The target is a Bacteroidota protein annotated as S23 ribosomal protein, possibly a single domain of it. The site is a helical surface where a few leucines lie among many charged side chains, with glutamates on one hand and arginines and a lysine on the other.

Target sequence: MTHNFKELKIWQLGLEIARLSYKVTRTFPDEEKYVLTSQIRRAAISIPSNIAEGSGRSTDSQFCHFLDISLGSSCELETQMILAFEFNYFDKTHFETFNELIGEFRRRTRSFKSKLQNQTR

The starting binder is a nanobody of 122 residues: QVQLVETGGGLVQAGGSLRLSCAASGNIYRVLRRGWYRQAPGKQRELVAAIISTGSTSYADSVQGRFTISRDNAKNAVYLQMNSLTPEDTAVYFCNALAAYSPGSPDLDDYWGQGTQVTVSS

Predicted complex (target, then binder):
């Protein structure tokens, strides 16, 4: 087996970010249901989904491409969460938790990607 | 119904040390984050230290290098070692967790302790 994505720490962390994002958005105003709420949930799901998809690809180079997409989704999600926080849709404790998770996610994903690139040359 | 309980607070002279402990009265699951917060009279509650599921830690600038957060996952406990205390550290200290209350729950819950007083005399 090339990669078991369920054992990857970056995938597990991506799921944690998604769970937090779903928790946070449950209390958003109803007018955001098809705008900010849906956009945040879409971006949050994309993070672990792209890791899983990349792990199923034929090469480590293809995997790195999907890791880049996941990193990009993390930036999109962060933008949306900053806006939601500025609108007072959720509390500071959850925003602090999100920022800590996103930071750790990016650090680990870049490190993992670097290891894959060293193996593929 | 899970409750967090802080212990280890008290009165200490400037330059001294205290170790705070926070235990849960029941099981919490899939712990995403443990944190220590403090609230001085007339001020808003502020983050002091946090440790996330990966073990990565973060600290407020005012306590960096003096305080250390640690955890014992087997005991569902989190600790705060506070060294080189100053009167500005005087506050009620609260522990916090973001976790599930059952292994099957898809949701995360916030848990807060009642707080423990730390008073640093000059």
């Amino acid at each position: 087996m090339t990669h078991n994505f369920k054992e990857l720490k970056i995938w597990q962390l991506g799921l944690e970010i998604a769970r937090l994002s779903y928790k946070v958005t449950r209390t958003f105003p109803d007018e955001e249901k098809y705008v900010l709420t849906s956009q945040i949930r879409r971006a949050a799901i994309s993070i672990p989904s792209n890791i899983a998809e990349g792990s199923g690809r034929s090469t480590d180079s293809q995997f790195c491409h999907f890791l880049d997409i996941s990193l990009g989704s993390s930036c999109e999600l962060e933008t949306q969460m900053i806006l939601a926080f500025e609108f007072n849709y959720f509390d500071k404790t959850h925003f602090e938790t999100f920022n800590e998770l996103i930071g750790e996610f990016r650090r680990r994903t870049r490190s993992f990607k670097s290891k894959l690139q060293n193996q593929t040359r | 119904q899970v409750q967090l309980v802080e212990t280890g607070g008290g009165l200490v002279q400037a330059g001294g040390s205290l170790r705070l402990s926070c235990a849960a009265s029941g099981n919490i699951y899939r712990v995403l984050r443990r944190g220590w917060y403090r609230q001085a009279p007339g001020k808003q509650r502020e983050l002091v230290a946090a440790i996330i599921s990966t073990g990565s830690t973060s600290y407020a600038d005012s306590v960096q290098g003096r305080f250390t957060i640690s955890r014992d996952n087997a005991k569902n406990a989190v600790y705060l070692q506070m060294n080189s205390l100053t009167p500005e550290d005087t506050a009620v200290y609260f522990c916090n967790a973001l976790a599930a209350y059952s292994p099957g729950s898809p949701d995360l819950d916030d848990y807060w302790g009642q707080g423990t007083q730390v008073t640093v005399s000059s």

Residues are numbered sequentially along each chain, without an antibody numbering scheme. All structures and binding outcomes here are computed predictions, not measurements.

In the starting model, the binder's CDR1 reaches target Glu16, Leu101 and the stretch from Glu96 to Glu100. CDR2 lies around target Glu100 and Glu104, while CDR3 covers the more basic region around target Arg19, Lys23 and Arg26. Each mutant is made from the running best, initially the starting design, and compared with it. An edit is carried forward only if it ranks higher.

Asp107Asn, in the binder's CDR3, is predicted to be deleterious. The aspartate forms a salt bridge with target Arg26, whereas asparagine offers that residue only a hydrogen bond. Because the two side chains are nearly the same size, the comparison suggests that the negative charge itself is useful here.

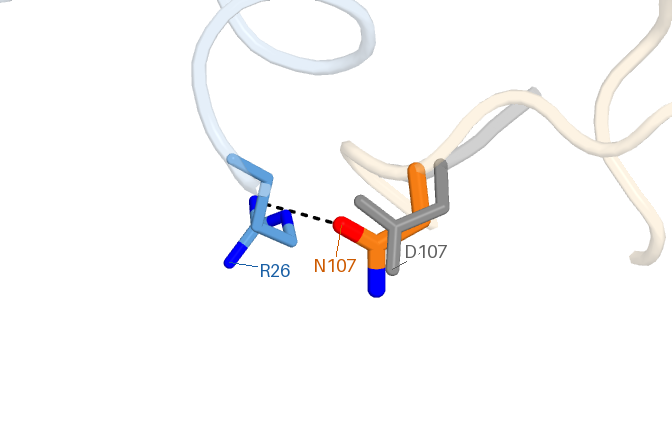
Asp107Asn beside target Arg26, with the old side chain in gray, the new one in orange and the target residue in blue. The close-ups each come from a single predicted structure, whose polar contacts are dashed; only those that persist from model to model count as bonds in the text.

The CDR2 mutant Ile52Thr is predicted to bind more weakly. Isoleucine rests against target Glu100, Leu101 and Glu104, and threonine trades this packing for a hydrogen bond to Glu104. Nearby, binder Ser53 and Ser56 lose their hydrogen bonds to the target, and binder Thr54 leaves target Leu13. A new salt bridge from binder Arg30 to target Glu16 does not make up the difference. The larger, nonpolar side chain probably helps seat the whole loop.

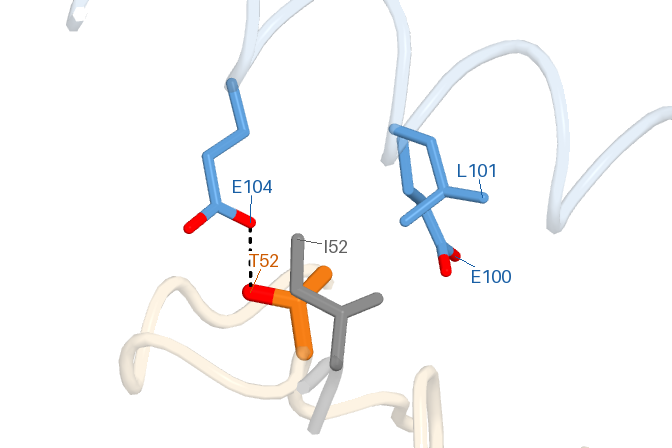
Ile52Thr with target Glu100, Leu101 and Glu104.

Leu108Asp, in CDR3, is predicted to be neutral and is not kept. Leucine lies against target Arg19, Leu20 and Lys23, with a backbone hydrogen bond to Lys23, while aspartate finds no lasting partner. The surrounding contacts shift: binder Leu98 moves from target Lys23 to His94, and binder Asp110 loses its polar bonds to both. Meanwhile, binder Asp109 meets target Lys23 and binder Leu32 reaches target Leu20. These gains may offset the losses.

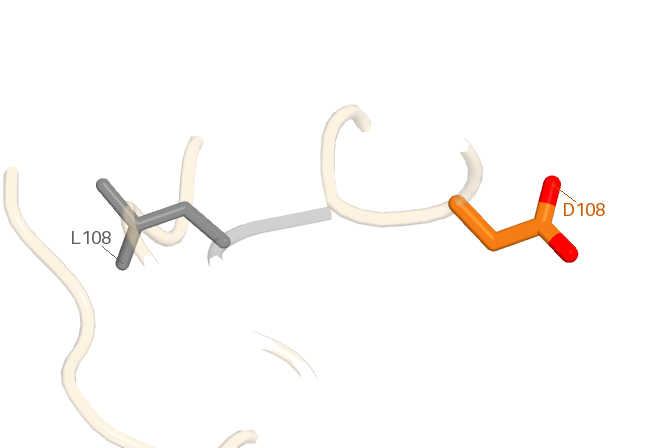
Leu108Asp, with the old binder superimposed on the new pose and no target residue near enough to draw.

In CDR1, Arg30Trp ranks about level with the running best, so arginine stays. The edit removes a positive charge close to target Arg19 and lays an indole ring against that residue. Relieving repulsion while adding packing looks attractive, and the contacts do not explain why it brings no gain.

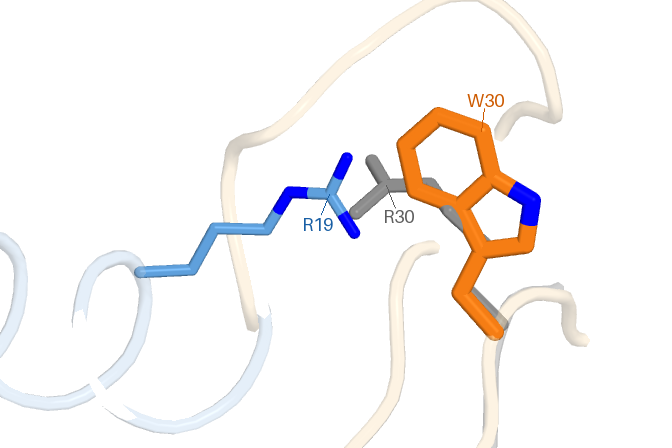
Arg30Trp next to target Arg19.

Arg33Tyr, also in CDR1, is expected to reduce affinity. Arginine forms salt bridges with target Glu96 and Glu100, hydrogen-bonds to Thr97 and packs against Thr97 and Glu100. Tyrosine retains only the packing with Thr97. Binder Arg30 gains a salt bridge to target Glu16, but binder Ser53, Thr54 and Leu98 lose contact with target Glu16, Leu13 and Thr97, respectively. An uncharged ring seems a poor substitute for a cation in this acidic patch.

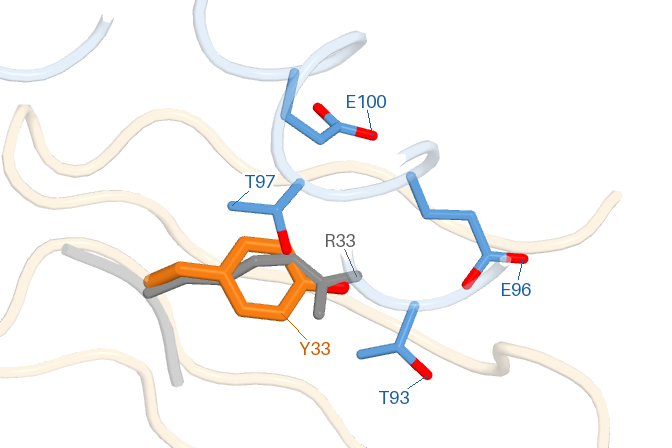
Arg33Tyr among target Thr93, Glu96, Thr97 and Glu100.

The CDR3 edit Leu98Gly is predicted to be strongly deleterious. Leucine sits against target Lys23 and Thr97, and with glycine the binder can no longer be placed reliably on the target. Glycine removes the side chain and frees the backbone, so lost packing and a looser CDR3 are both plausible causes.

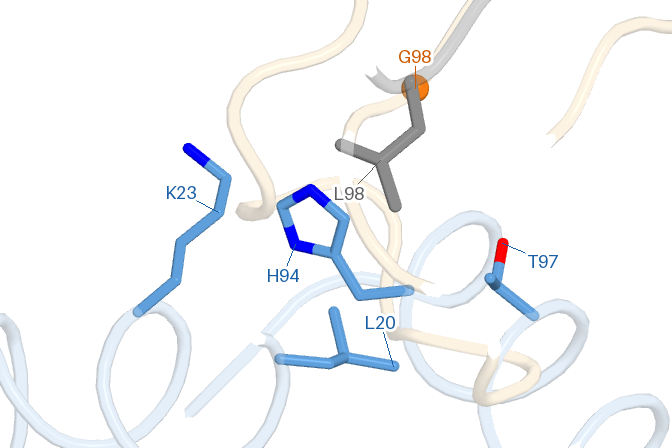
Leu98Gly superimposed on the earlier design's pose, with target Leu20, Lys23, His94 and Thr97.

Ser58Pro, in CDR2, is expected to leave affinity about unchanged and is not carried forward. Serine hydrogen-bonds to target Glu100, and proline packs against it instead. Binder Arg33 loses its hold on that glutamate and bonds to the backbone of target Thr93. Binder Tyr37 exchanges its hydrogen bond to target Glu96 for packing against Thr93, and binder Leu32 gains target Leu20. The changes appear to cancel out.

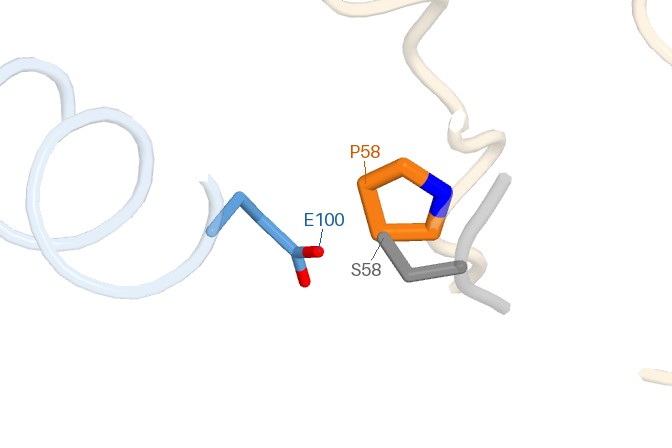
Ser58Pro beside target Glu100.

The CDR1 mutant Arg33Val ranks far lower than the running best. Its modelled position is too uncertain for new contacts to be read. Valine is short and uncharged, so it presumably cannot replace arginine's salt bridges to target Glu96 and Glu100 or its hydrogen bond to Thr97.

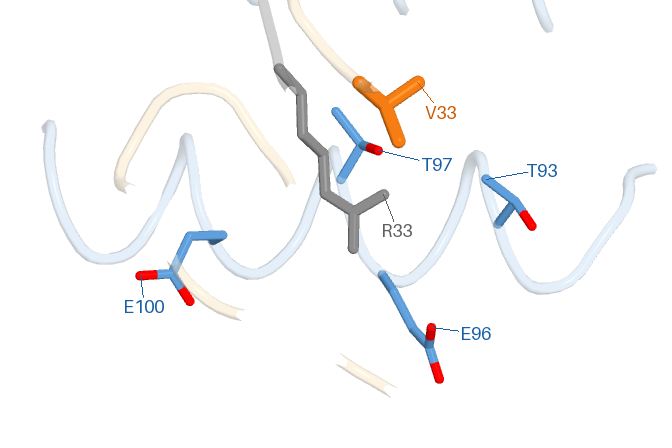
Arg33Val with target Thr93, Glu96, Thr97 and Glu100.

At the same position, Arg33Pro is predicted to bind much more weakly, again without a trustworthy arrangement of the complex. Proline removes the charge facing the target's glutamates and may also distort CDR1. Together, the tyrosine, valine and proline mutants suggest that both charge and reach matter, with tyrosine perhaps suffering less because it still reaches target Thr97.

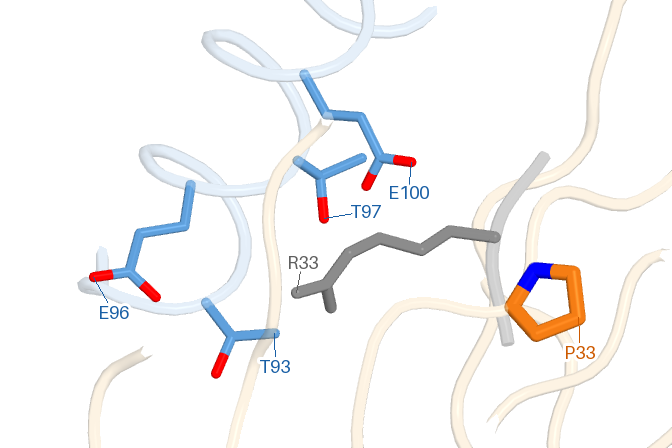
Arg33Pro shown with target Thr93, Glu96, Thr97 and Glu100.

Ser58Thr, in CDR2, is predicted to be beneficial, and this mutant becomes the running best. Serine's hydrogen bond to target Glu100 gives way to packing against the same residue. Threonine's extra methyl group may suit the nonpolar stem of the glutamate. Proline also packs there, but threonine does so without disturbing binder Arg33 or Tyr37, which could explain their different outcomes.

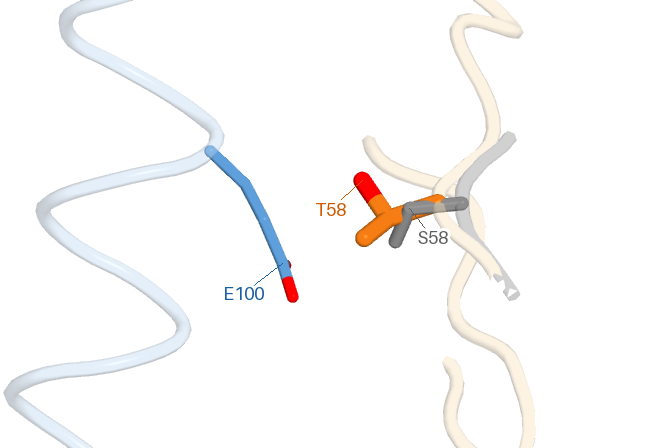
Ser58Thr next to target Glu100.

With Thr58 in place, the CDR1 edit Arg30Tyr is expected to reduce affinity. Like tryptophan, tyrosine replaces the like-charge pairing with packing against target Arg19. Elsewhere, a hydrogen bond in the running best between binder Ser56 and target Arg107 disappears, which may contribute to the decline. Neither aromatic residue improves its parent design, so the apparent repulsion may cost little.

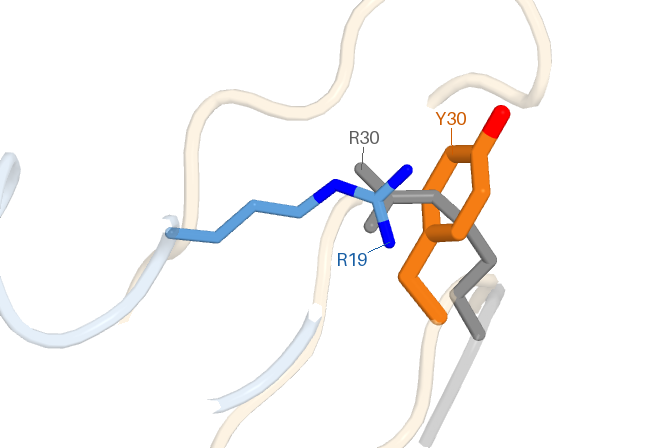
Arg30Tyr beside target Arg19.

The CDR3 mutant Ala100Ile is predicted to bind more tightly, and the edit joins Ser58Thr in the running best. Alanine has no consistent contact with the target, whereas isoleucine extends far enough to rest against target Arg19. Although arginine is charged at its tip, its long hydrocarbon stem can accept a nonpolar partner. This added packing seems to outweigh the loss of contact between binder Leu32 and target Leu101.

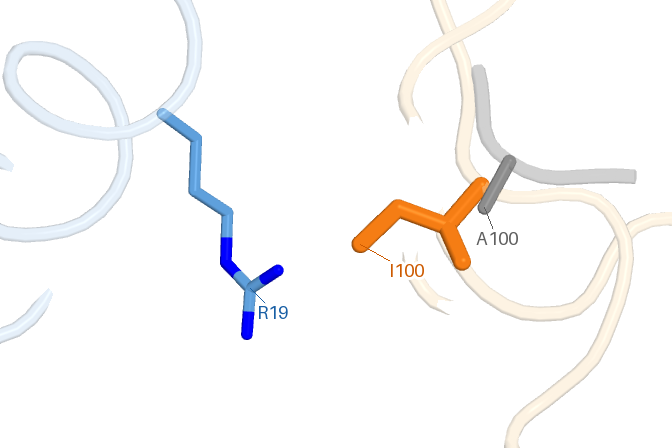
Ala100Ile with target Arg19.

Ser53Leu, in CDR2, ranks lower. Serine donates a hydrogen bond to target Glu16, while leucine only grazes target Leu13, Glu16 and Leu101. Binder Arg30 gains a salt bridge to target Glu16 and binder Leu32 regains target Leu101, but binder Ser56 stops packing against target Glu104. The likely problem is that leucine gives up a specific polar bond without finding a snug fit in return.

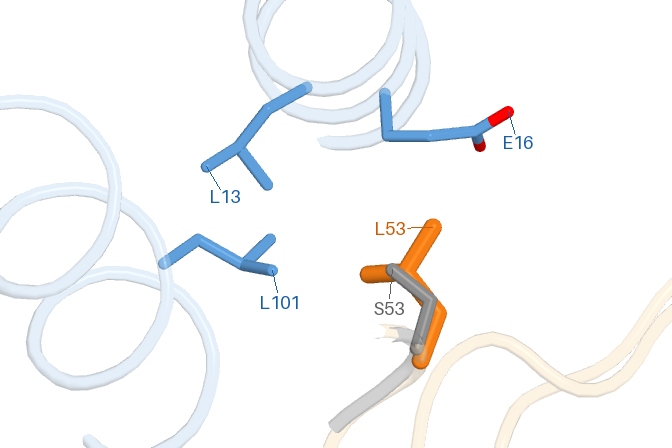
Ser53Leu among target Leu13, Glu16 and Leu101.

In CDR3, Pro106Leu is predicted to be neutral, and proline is retained. Proline just brushes target Arg19. The mutant makes a backbone hydrogen bond to that residue, while binder Trp112 loses its packing against target Thr93. The leucine side chain adds no clear packing of its own, which fits a tolerant position at the edge of the interface.

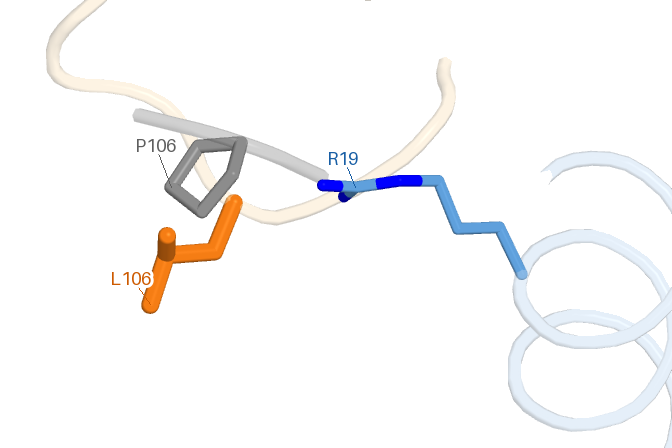
Pro106Leu near target Arg19.

The CDR3 mutant Asp107Tyr is predicted to bind more weakly. The ring lies against target Arg26 in place of the salt bridge, and binder Ile100 loses its contact with target Arg19. Neither asparagine's hydrogen bond nor tyrosine's packing matches aspartate, strengthening the inference that this position benefits from a negative charge.

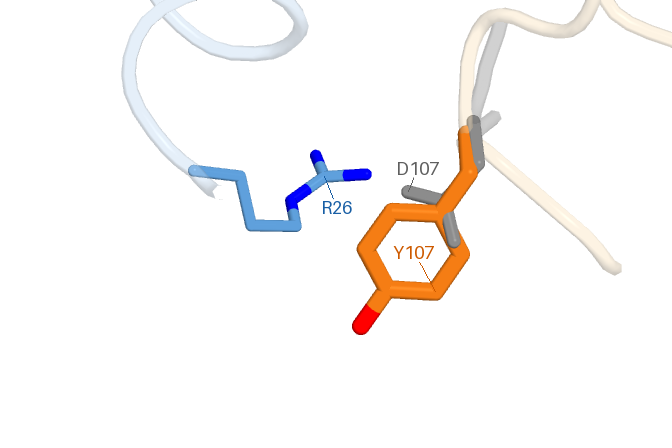
Asp107Tyr beside target Arg26.

Leu32Ile, in CDR1, is expected to enhance affinity and is added to the running best. Leucine at this stage packs only against target Glu16. Isoleucine keeps that contact and recovers the one with target Leu101 that was lost on adding Ala100Ile. The two side chains are isomers, so the gain probably comes from shape, with a branch closer to the backbone fitting this surface better.

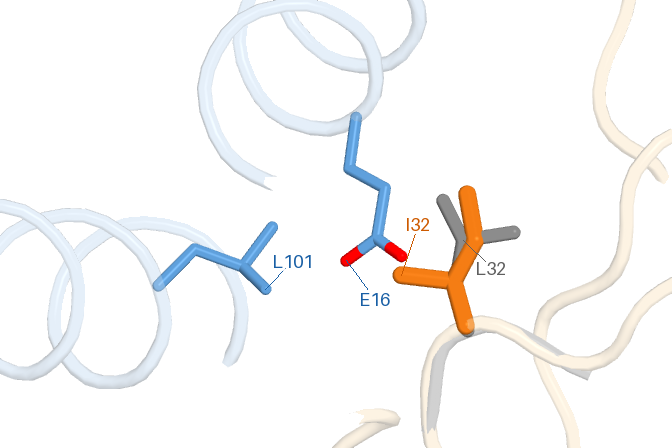
Leu32Ile with target Glu16 and Leu101.

The CDR2 edit Ser53Ala is predicted to be deleterious. Removing the hydroxyl eliminates the hydrogen bond to target Glu16 and leaves only a glancing contact. Binder Arg30 also comes close to the like charge of target Arg19. Since a small and a large nonpolar replacement both rank lower, the missing hydrogen bond is a better common explanation than size.

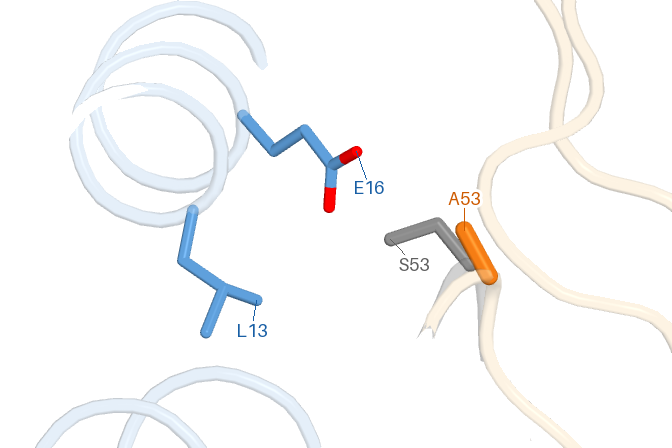
Ser53Ala near target Leu13 and Glu16.

Thr54Asn, also in CDR2, ranks lower than the running best. Threonine hydrogen-bonds to target Glu104 and nestles against target Leu13, Glu104 and Arg108. Asparagine preserves the interactions with Glu104 but loses those with Leu13 and Arg108. The hydrogen bond alone appears insufficient, and threonine's branched shape probably supplies useful packing around it.

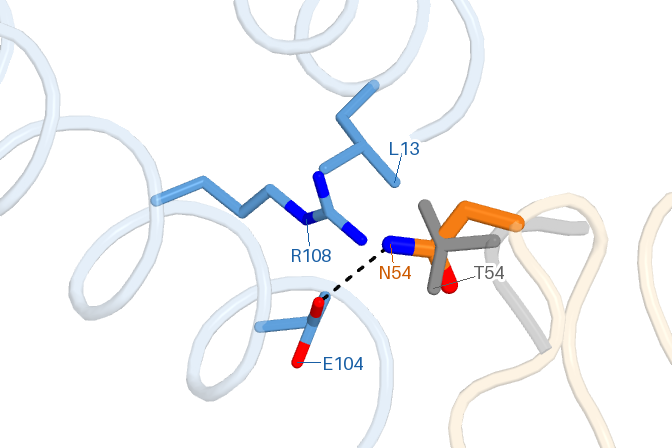
Thr54Asn among target Leu13, Glu104 and Arg108.

The best design overall is Leu32Ile + Ser58Thr + Ala100Ile. It ranks far higher than the starting nanobody, and its interface is predicted with confidence.

Final sequence: QVQLVETGGGLVQAGGSLRLSCAASGNIYRVIRRGWYRQAPGKQRELVAAIISTGSTTYADSVQGRFTISRDNAKNAVYLQMNSLTPEDTAVYFCNALAIYSPGSPDLDDYWGQGTQVTVSS

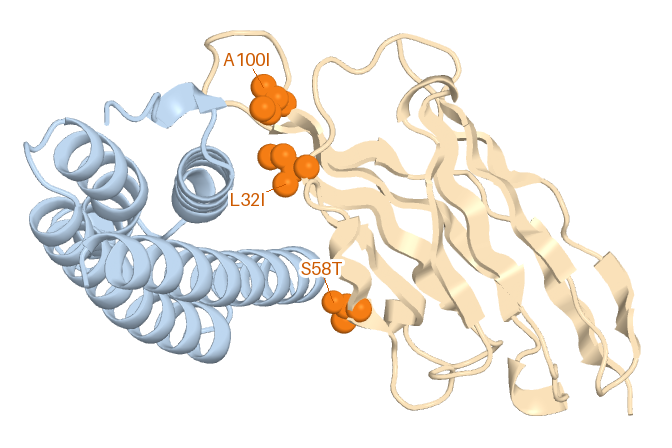
The whole final complex, with the target in pale blue, the binder in pale orange and the side chains changed by Leu32Ile + Ser58Thr + Ala100Ile as orange spheres.

Against this target, the predictions favor a binder that keeps its polar anchors and adds close packing around them. On the binder, position 33 calls for a long, positive arginine facing target Thr97 and Glu100. Position 53 suits a serine that hydrogen-bonds to target Glu16, and position 54 a threonine that bonds to target Glu104 while packing against Leu13 and Arg108. Aspartate is preferred at binder position 107, although its salt bridge to target Arg26 is not among the final model's steady contacts. Binder Asp110 pairs with target Lys23 and His94, and framework Tyr37 and Leu47 meet target Glu96, but these positions are untested.

For packing, the predictions favor keeping binder Ile52 against target Leu101 and its neighboring glutamates, and binder Leu98 against target Lys23. The gains all come from beta-branched side chains: Ile32 against target Glu16 and Leu101, Thr58 against target Glu100, and Ile100 against target Arg19. Much of this packing is on charged residues, so a charged surface need not be met with charge everywhere.

The edits to avoid, by these predictions, are those that remove the charge at binder position 33 or 107, shrink the nonpolar side chain at 52 or 98, strip the hydroxyl from 53, or give up threonine's packing at 54. Aromatic rings at binder position 30, leucine at 106 and aspartate at 108 bring no predicted advantage. A new contact is most promising when it leaves the existing polar anchors in place.